The starting design was a 92-residue minibinder that lay against small ribosomal subunit protein uS4, mainly through its second helix and a loop. The structures and binding effects described here were all computed, and none was measured.

Target sequence: MQLMAKQKLKGYYGNISEKQFRRYYQEAVRRKGDTSENLINLLERRLDAVIYRMKFAITPFAARQFINHGHVLVNGRKMNIPSYLVKDGDVIEIREKSKQLAIVLDATQTNERDVPEYMEVDHRQMKGTFIRGPKFSDVPYPVQMEPNLVVEYYSR

Starting binder sequence: NLLERFRQLSLDQQYEVIAELYQLAEDMKSSLSSEERRQLKAAFKALRDEDGFIDLDDVESLDNLFSTLISVGSENVEEKMAEIIEQVAAEQ

Predicted complex (target, then binder):
Amino acid sequence: MQLMAKQKLKGYYGNISEKQFRRYYQEAVRRKGDTSENLINLLERRLDAVIYRMKFAITPFAARQFINHGHVLVNGRKMNIPSYLVKDGDVIEIREKSKQLAIVLDATQTNERDVPEYMEVDHRQMKGTFIRGPKFSDVPYPVQMEPNLVVEYYSR
Amino acid sequence: NLLERFRQLSLDQQYEVIAELYQLAEDMKSSLSSEERRQLKAAFKALRDEDGFIDLDDVESLDNLFSTLISVGSENVEEKMAEIIEQVAAEQ
Repeated sequence: MQLMAKQKLKGYYGNISEKQFRRYYQEAVRRKGDTSENLINLLERRLDAVIYRMKFAITPFAARQFINHGHVLVNGRKMNIPSYLVKDGDVIEIREKSKQLAIVLDATQTNERDVPEYMEVDHRQMKGTFIRGPKFSDVPYPVQMEPNLVVEYYSR
Repeated sequence: NLLERFRQLSLDQQYEVIAELYQLAEDMKSSLSSEERRQLKAAFKALRDEDGFIDLDDVESLDNLFSTLISVGSENVEEKMAEIIEQVAAEQ
């Protein structure tokens, strides 16, 4: 169960490597507060996760490719690091030349998911603001995630 | 040294420093030869896998990036790198 919970969470965020995922766990332990909440907060701050949540890409994998190819600005500067950890108040936007890509248009028009409350997005401008790190209960996962079991896996 | 100081930063601070180093590289690009630009691009690429993940535990690749920046940059680039690291460290 603990291993399955870990693999499910890693898979959701685009198959993050075990080395990188363990680093998120270690940082979550170092921070004050509940380790499982800290872990979720760190994962949701990944730029590729943010692009996905803002509906600028249809999957976290697509978001990563989009960022790698230089289509994304953070606070007006090109950001090509999908694992960059977005800060409260960061402004995320799609470069003007990239706004007409069919993939971006498809992502913004889907009715399958809504932008969560910890972000604000203007899809006409393709621009959004990361307001705050979420609590686990705020994250709109499509399946049940068990971050407490992930923490237990690494603490064994 | 700069690498040792970098490795003492938190996870999010390390990513912010890497992002600032990308910007530093972009700012110096027009003053670099074609070979110097290739060397610097390769140093950044060595940190990244196909999925865009940066291996912050790859000390060899990080050392190569820092050394390459200092080698190809102007005489004040090392000071700029130190300023970046300390500014990011102070923003906690």

Along the binder's helix 2, Leu11 nestled among target Arg23, Tyr24, Glu27 and Leu85, while Ile18 and Tyr22 covered target Ile81. Binder Asp12, Glu16 and Glu20 formed salt bridges with target Arg31, Lys87 and Arg77, respectively. From the binder's loop, Arg48 hydrogen-bonded to target Asn68 and Asn80, and Asp55 and Asp57 paired with target Lys19 and Arg23. Each binder mutant was made from, and compared with, the best design so far, called the incumbent.

Mutating tyrosine 22 to glutamine in helix 2 left predicted binding about the same. Glutamine still touched target Ile81 and added a hydrogen bond to target Asn80, but binder Gln23 lost its bond to target Arg77. Gain and loss may have cancelled, and the starting design remained the incumbent.

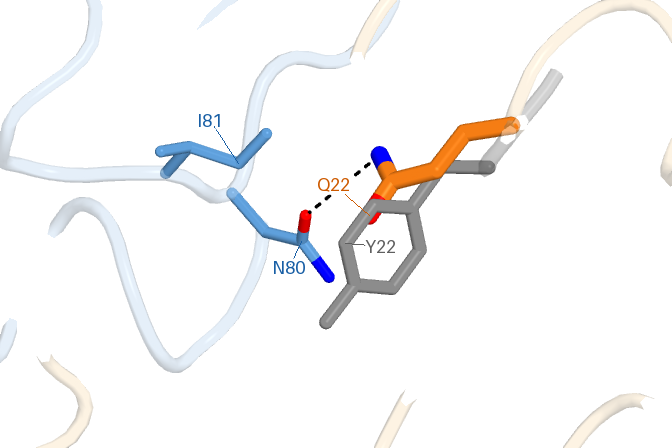
Tyrosine 22 to glutamine beside target Asn80 and Ile81, with the old side chain gray, the new one orange and target residues blue. The close-ups each come from a single predicted structure, whose polar contacts are dashed; only those that persist from model to model count as bonds in the text.

Changing tyrosine 15 to leucine, also in helix 2, was predicted to stabilize the complex greatly. Tyrosine had hydrogen-bonded to target Gln20 and lain across target Ser83, Tyr84 and Leu85. Leucine kept only the Leu85 contact, and binder Ala19 lost touch with target Tyr84. These losses did not explain the gain, although a smaller, nonpolar side chain may have fitted more comfortably. This mutant became the incumbent.

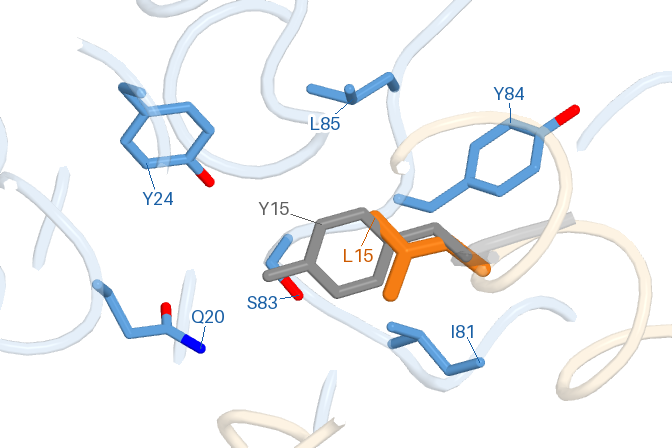
Tyrosine 15 to leucine, with target Gln20, Ser83, Tyr84 and Leu85.

The loop mutation glycine 52 to methionine was disfavored by the calculation and discarded. Glycine had only grazed target Asn68 and Pro82, whereas methionine rested against target Gln65 and Asn68. However, the backbone of binder Asp51 lost its hydrogen bond to target Asn68, suggesting that glycine allowed a loop shape that methionine disturbed.

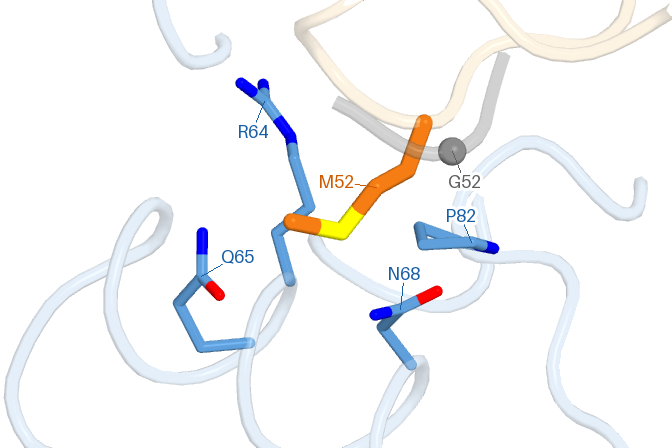
Glycine 52 to methionine near target Gln65, Asn68 and Pro82.

Together, leucine 15 to valine and aspartate 51 to tyrosine were predicted to diminish binding severely, and neither was kept. The binder could no longer be placed reliably on the target, so its new contacts were unknown. The shorter valine might have failed to reach target Leu85, or tyrosine might have displaced the loop from target Asn68, but the effects could not be separated.

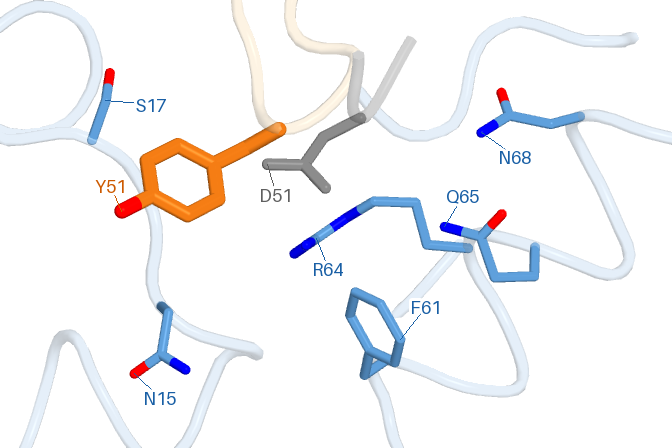
Aspartate 51 to tyrosine, with target Phe61, Arg64, Gln65 and Asn68.

A mutant combining aspartate 51 to glycine in the loop with glutamate 91 to arginine in helix 5 was expected to hurt binding and was dropped. Glycine lost the backbone hydrogen bond to target Asn68 and merely brushed target Arg64. The charge reversal removed a salt bridge to target Lys87 and left arginine without a steady partner. Either loss could have been responsible.

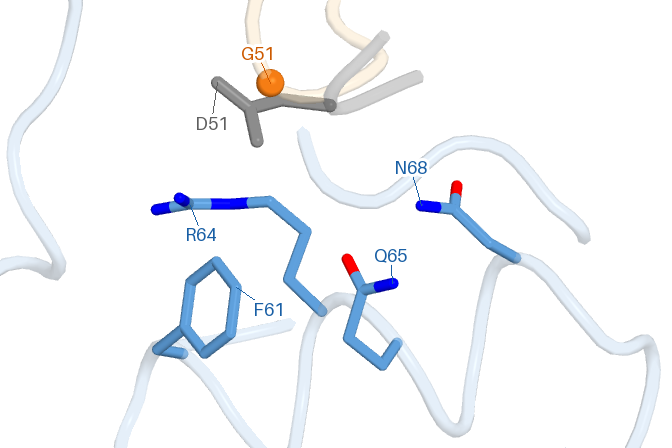
Aspartate 51 to glycine beside target Arg64 and Asn68.

Pairing glutamate 26 to aspartate in helix 2 with phenylalanine 53 to aspartate in the loop was predicted to boost binding, and both mutations were carried forward. Position 26 had no lasting target contact in either form. Phenylalanine had leaned on target Ile16, Gln20 and Arg64; its replacement formed a salt bridge with target Arg46 and a hydrogen bond to the backbone of target Ser83. Binder Glu16 gained polar contacts with target Arg77 and Tyr84, while binder Ile54 traded a backbone bond to target Gln20 for contact with target Ile81. A carboxylate plausibly suited this arginine-rich patch, although neither mutation was tested alone.

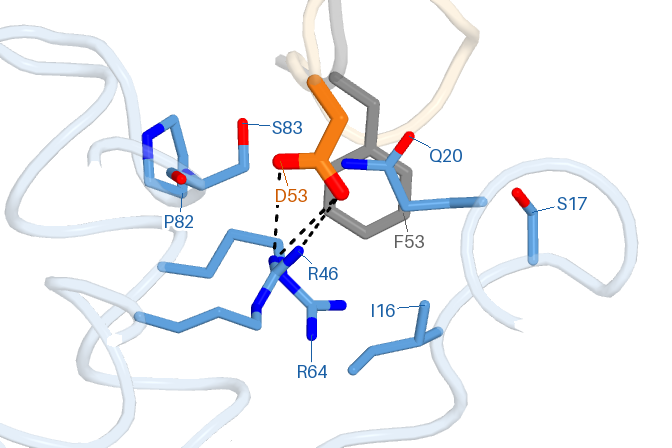
Phenylalanine 53 to aspartate among target Ile16, Gln20, Arg46, Arg64 and Ser83.

The calculation was indifferent to the mutation of asparagine 1 to serine. Neither side chain at the binder's amino terminus engaged the target steadily, and the incumbent stood.

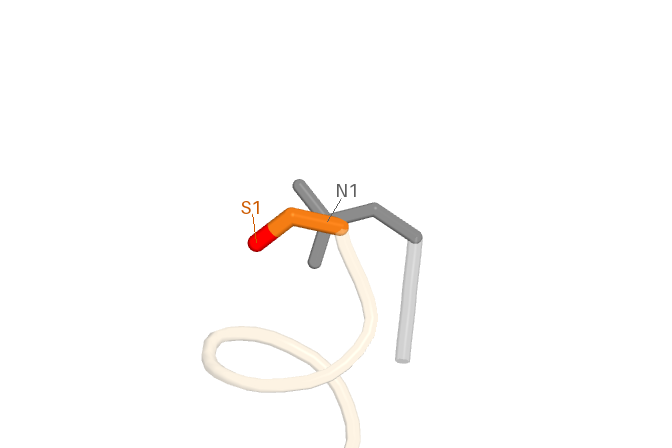
Asparagine 1 to serine, with no target residue near enough to draw.

Converting aspartate 55 to asparagine had little predicted effect and was not adopted. The loop's salt bridge to target Lys19 dwindled to a glancing contact, while binder Asp53 gained a hydrogen bond to target Ser83. Perhaps the bridge contributed little, or the new bond compensated.

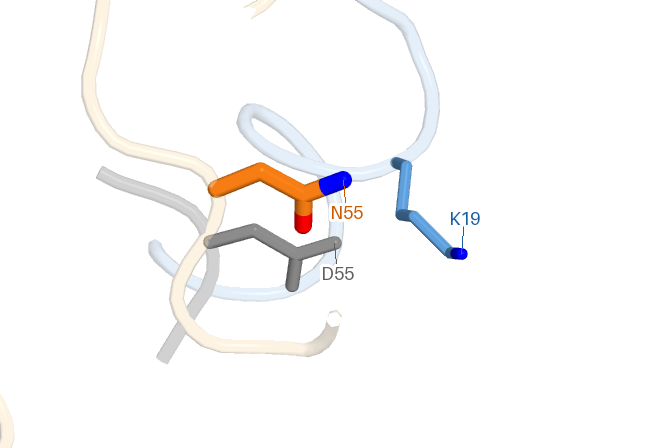
Aspartate 55 to asparagine opposite target Lys19.

In helix 2, glutamine 23 to histidine was favored by the calculation and gave a new incumbent. Glutamine had by then scarcely reached target Arg77. Histidine lay against that arginine and hydrogen-bonded both to it and to the backbone of target Lys78, so its polar ring probably supplied a useful mix of packing and bonding. Elsewhere, binder Glu91 gained a salt bridge to target Lys87, and binder Glu16 lost its links to target Arg77 and Tyr84.

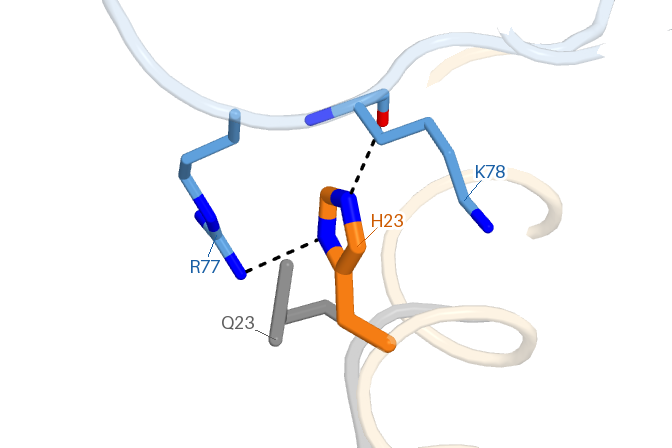
Glutamine 23 to histidine, with target Arg77 and Lys78.

Introducing leucine 11 to isoleucine with histidine 23 to phenylalanine was predicted to destabilize the complex greatly, and the pair was rejected. Isoleucine retained target Arg23, Tyr24 and Glu27 but lost Leu85. Phenylalanine still rested on target Arg77 but could not make histidine's hydrogen bonds, and binder Ile54 parted from target Ile81. Altered branching, lost polarity or both may have mattered.

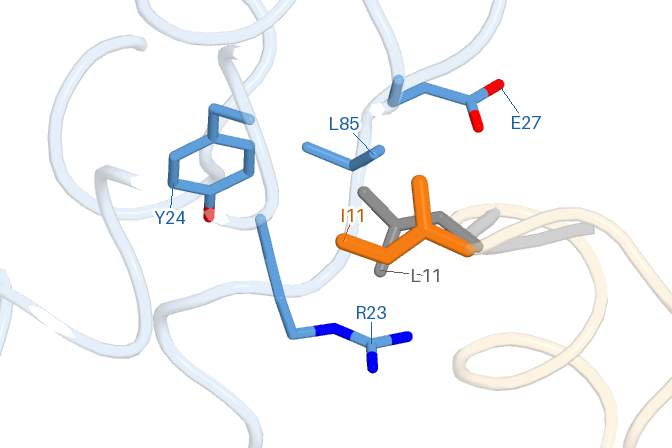
Leucine 11 to isoleucine among target Arg23, Tyr24, Glu27 and Leu85.

Lengthening aspartate 49 to glutamate was essentially neutral in the calculation, so the incumbent was retained. A marginal contact between this loop residue and target Ser17 became a hydrogen bond. Binder Asp51 also gained a salt bridge to target Arg64, and binder Asp53 gained contacts with target Gln20 and Ser83. The contacts did not explain why no benefit followed.

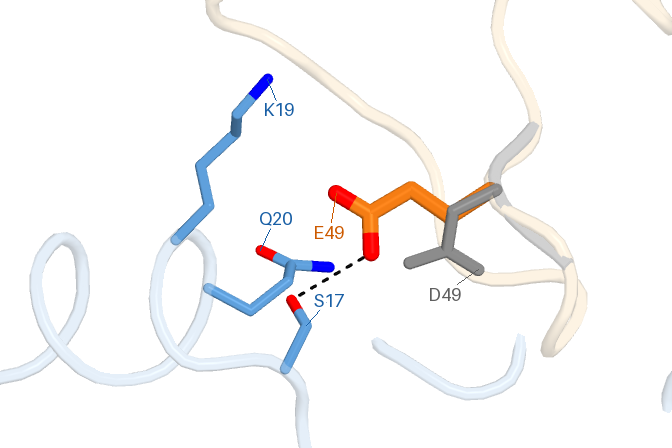
Aspartate 49 to glutamate near target Ser17, Lys19 and Gln20.

Mutating glutamine 14 to leucine in helix 2 was expected neither to help nor to hurt appreciably, and it was not kept. A hydrogen bond to target Arg23 gave way to a faint touch. New packing of binder Leu15 against target Tyr84, and bonding of binder Asp53 to target Ser83, may have offset the loss.

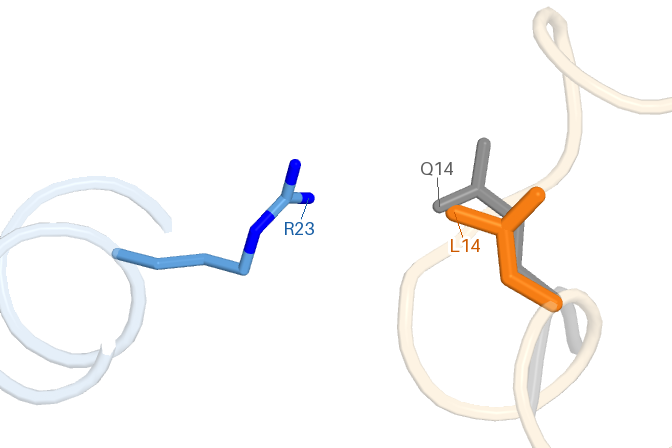
Glutamine 14 to leucine beside target Arg23.

The helix 2 combination of leucine 11 to asparagine and glutamate 20 to tryptophan was strongly disfavored by the calculation and set aside. Asparagine gave up leucine's broad packing and only skimmed target Arg23, while tryptophan lay against target Arg77 without the former salt bridge. Binder Leu15 also lost target Leu85, and binder His23 its hydrogen bond to target Arg77. These losses apparently outweighed any relief from separating the like charges of binder Asp12 and target Glu27, though each mutation's share was unknown.

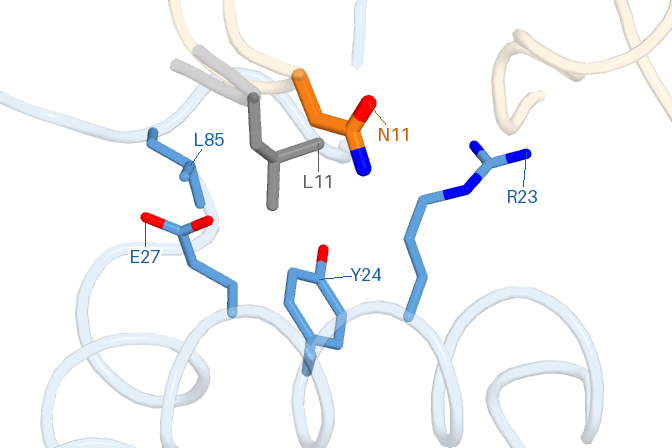
Leucine 11 to asparagine, with target Arg23, Tyr24, Glu27 and Leu85.

Changing aspartate 57 to glutamine hardly altered predicted binding, and the incumbent stayed. This loop position exchanged a salt bridge with target Arg23 for packing against target Lys19, and binder Leu15 picked up target Tyr84. The charge therefore seemed replaceable.

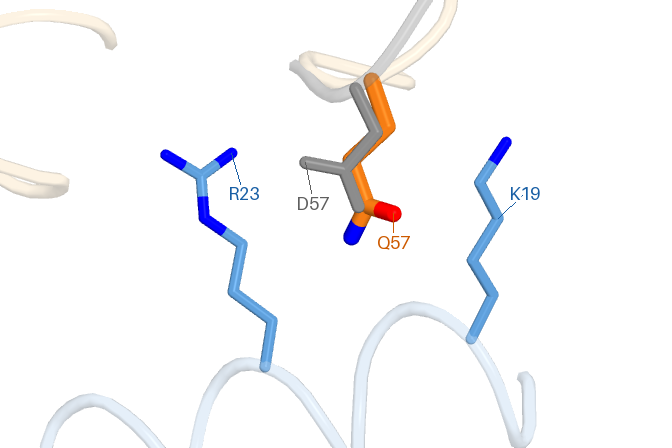
Aspartate 57 to glutamine near target Lys19 and Arg23.

Isoleucine 18 to tyrosine in helix 2, combined with leucine 56 to tyrosine in the loop, was predicted to diminish binding sharply and was rejected. The tyrosines kept their predecessors' partners, target Ile81 and Arg23, respectively. However, binder Tyr22 lost contact with target Asn80 and Ile81, and binder Glu91 lost its bridge to target Lys87. One or both bulky rings may have crowded the interface.

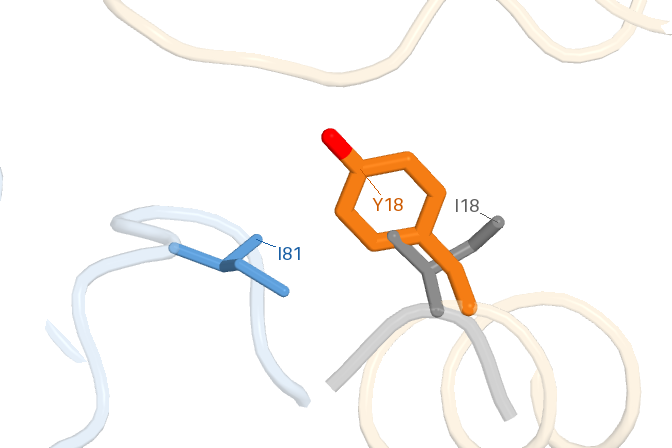
Isoleucine 18 to tyrosine beside target Ile81.

The best design overall carried tyrosine 15 to leucine, glutamine 23 to histidine, glutamate 26 to aspartate and phenylalanine 53 to aspartate. The calculation strongly favored it over the start and modelled its interface with confidence.

Final binder sequence: NLLERFRQLSLDQQLEVIAELYHLADDMKSSLSSEERRQLKAAFKALRDEDGDIDLDDVESLDNLFSTLISVGSENVEEKMAEIIEQVAAEQ

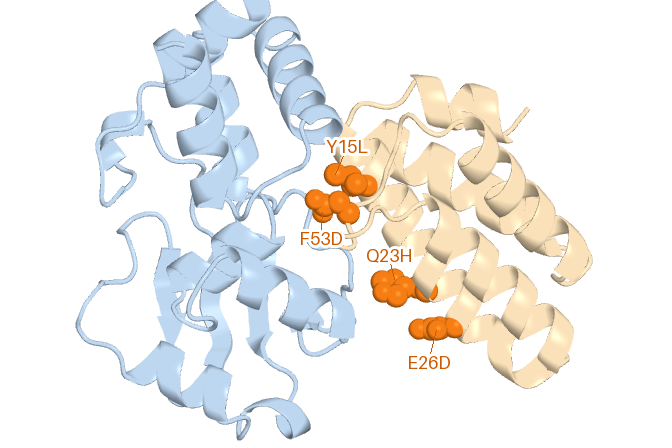
The final complex, with the target pale blue, the binder pale orange and side chains differing from the start as orange spheres.

Overall, the predictions favored a binder with compact nonpolar side chains flanked by acidic and hydrogen-bonding groups. Binder Leu11 and Leu15 met target Leu85, binder Ile18, Tyr22 and Ile54 covered target Ile81, and binder Leu56 lay on target Arg23. The clearest preferences were leucine over tyrosine at binder position 15 and histidine over glutamine at 23. Binder Asp12, Glu20 and Asp53 faced target arginines, and binder Glu16 and Glu91 faced target Lys87, although their individual contributions were not isolated. In the loop, the calculation preferred glycine to methionine at 52, with binder Arg48 and the Asp51 backbone bonded to target Asn68, while the charge at either 55 or 57 was dispensable. On the weaker evidence of paired mutations, the predictions argued against replacing the binder's Leu11, Leu15 or Asp51, removing the negative charge at 20 or 91, placing a nonpolar ring at 23, or enlarging 18 and 56 to tyrosine.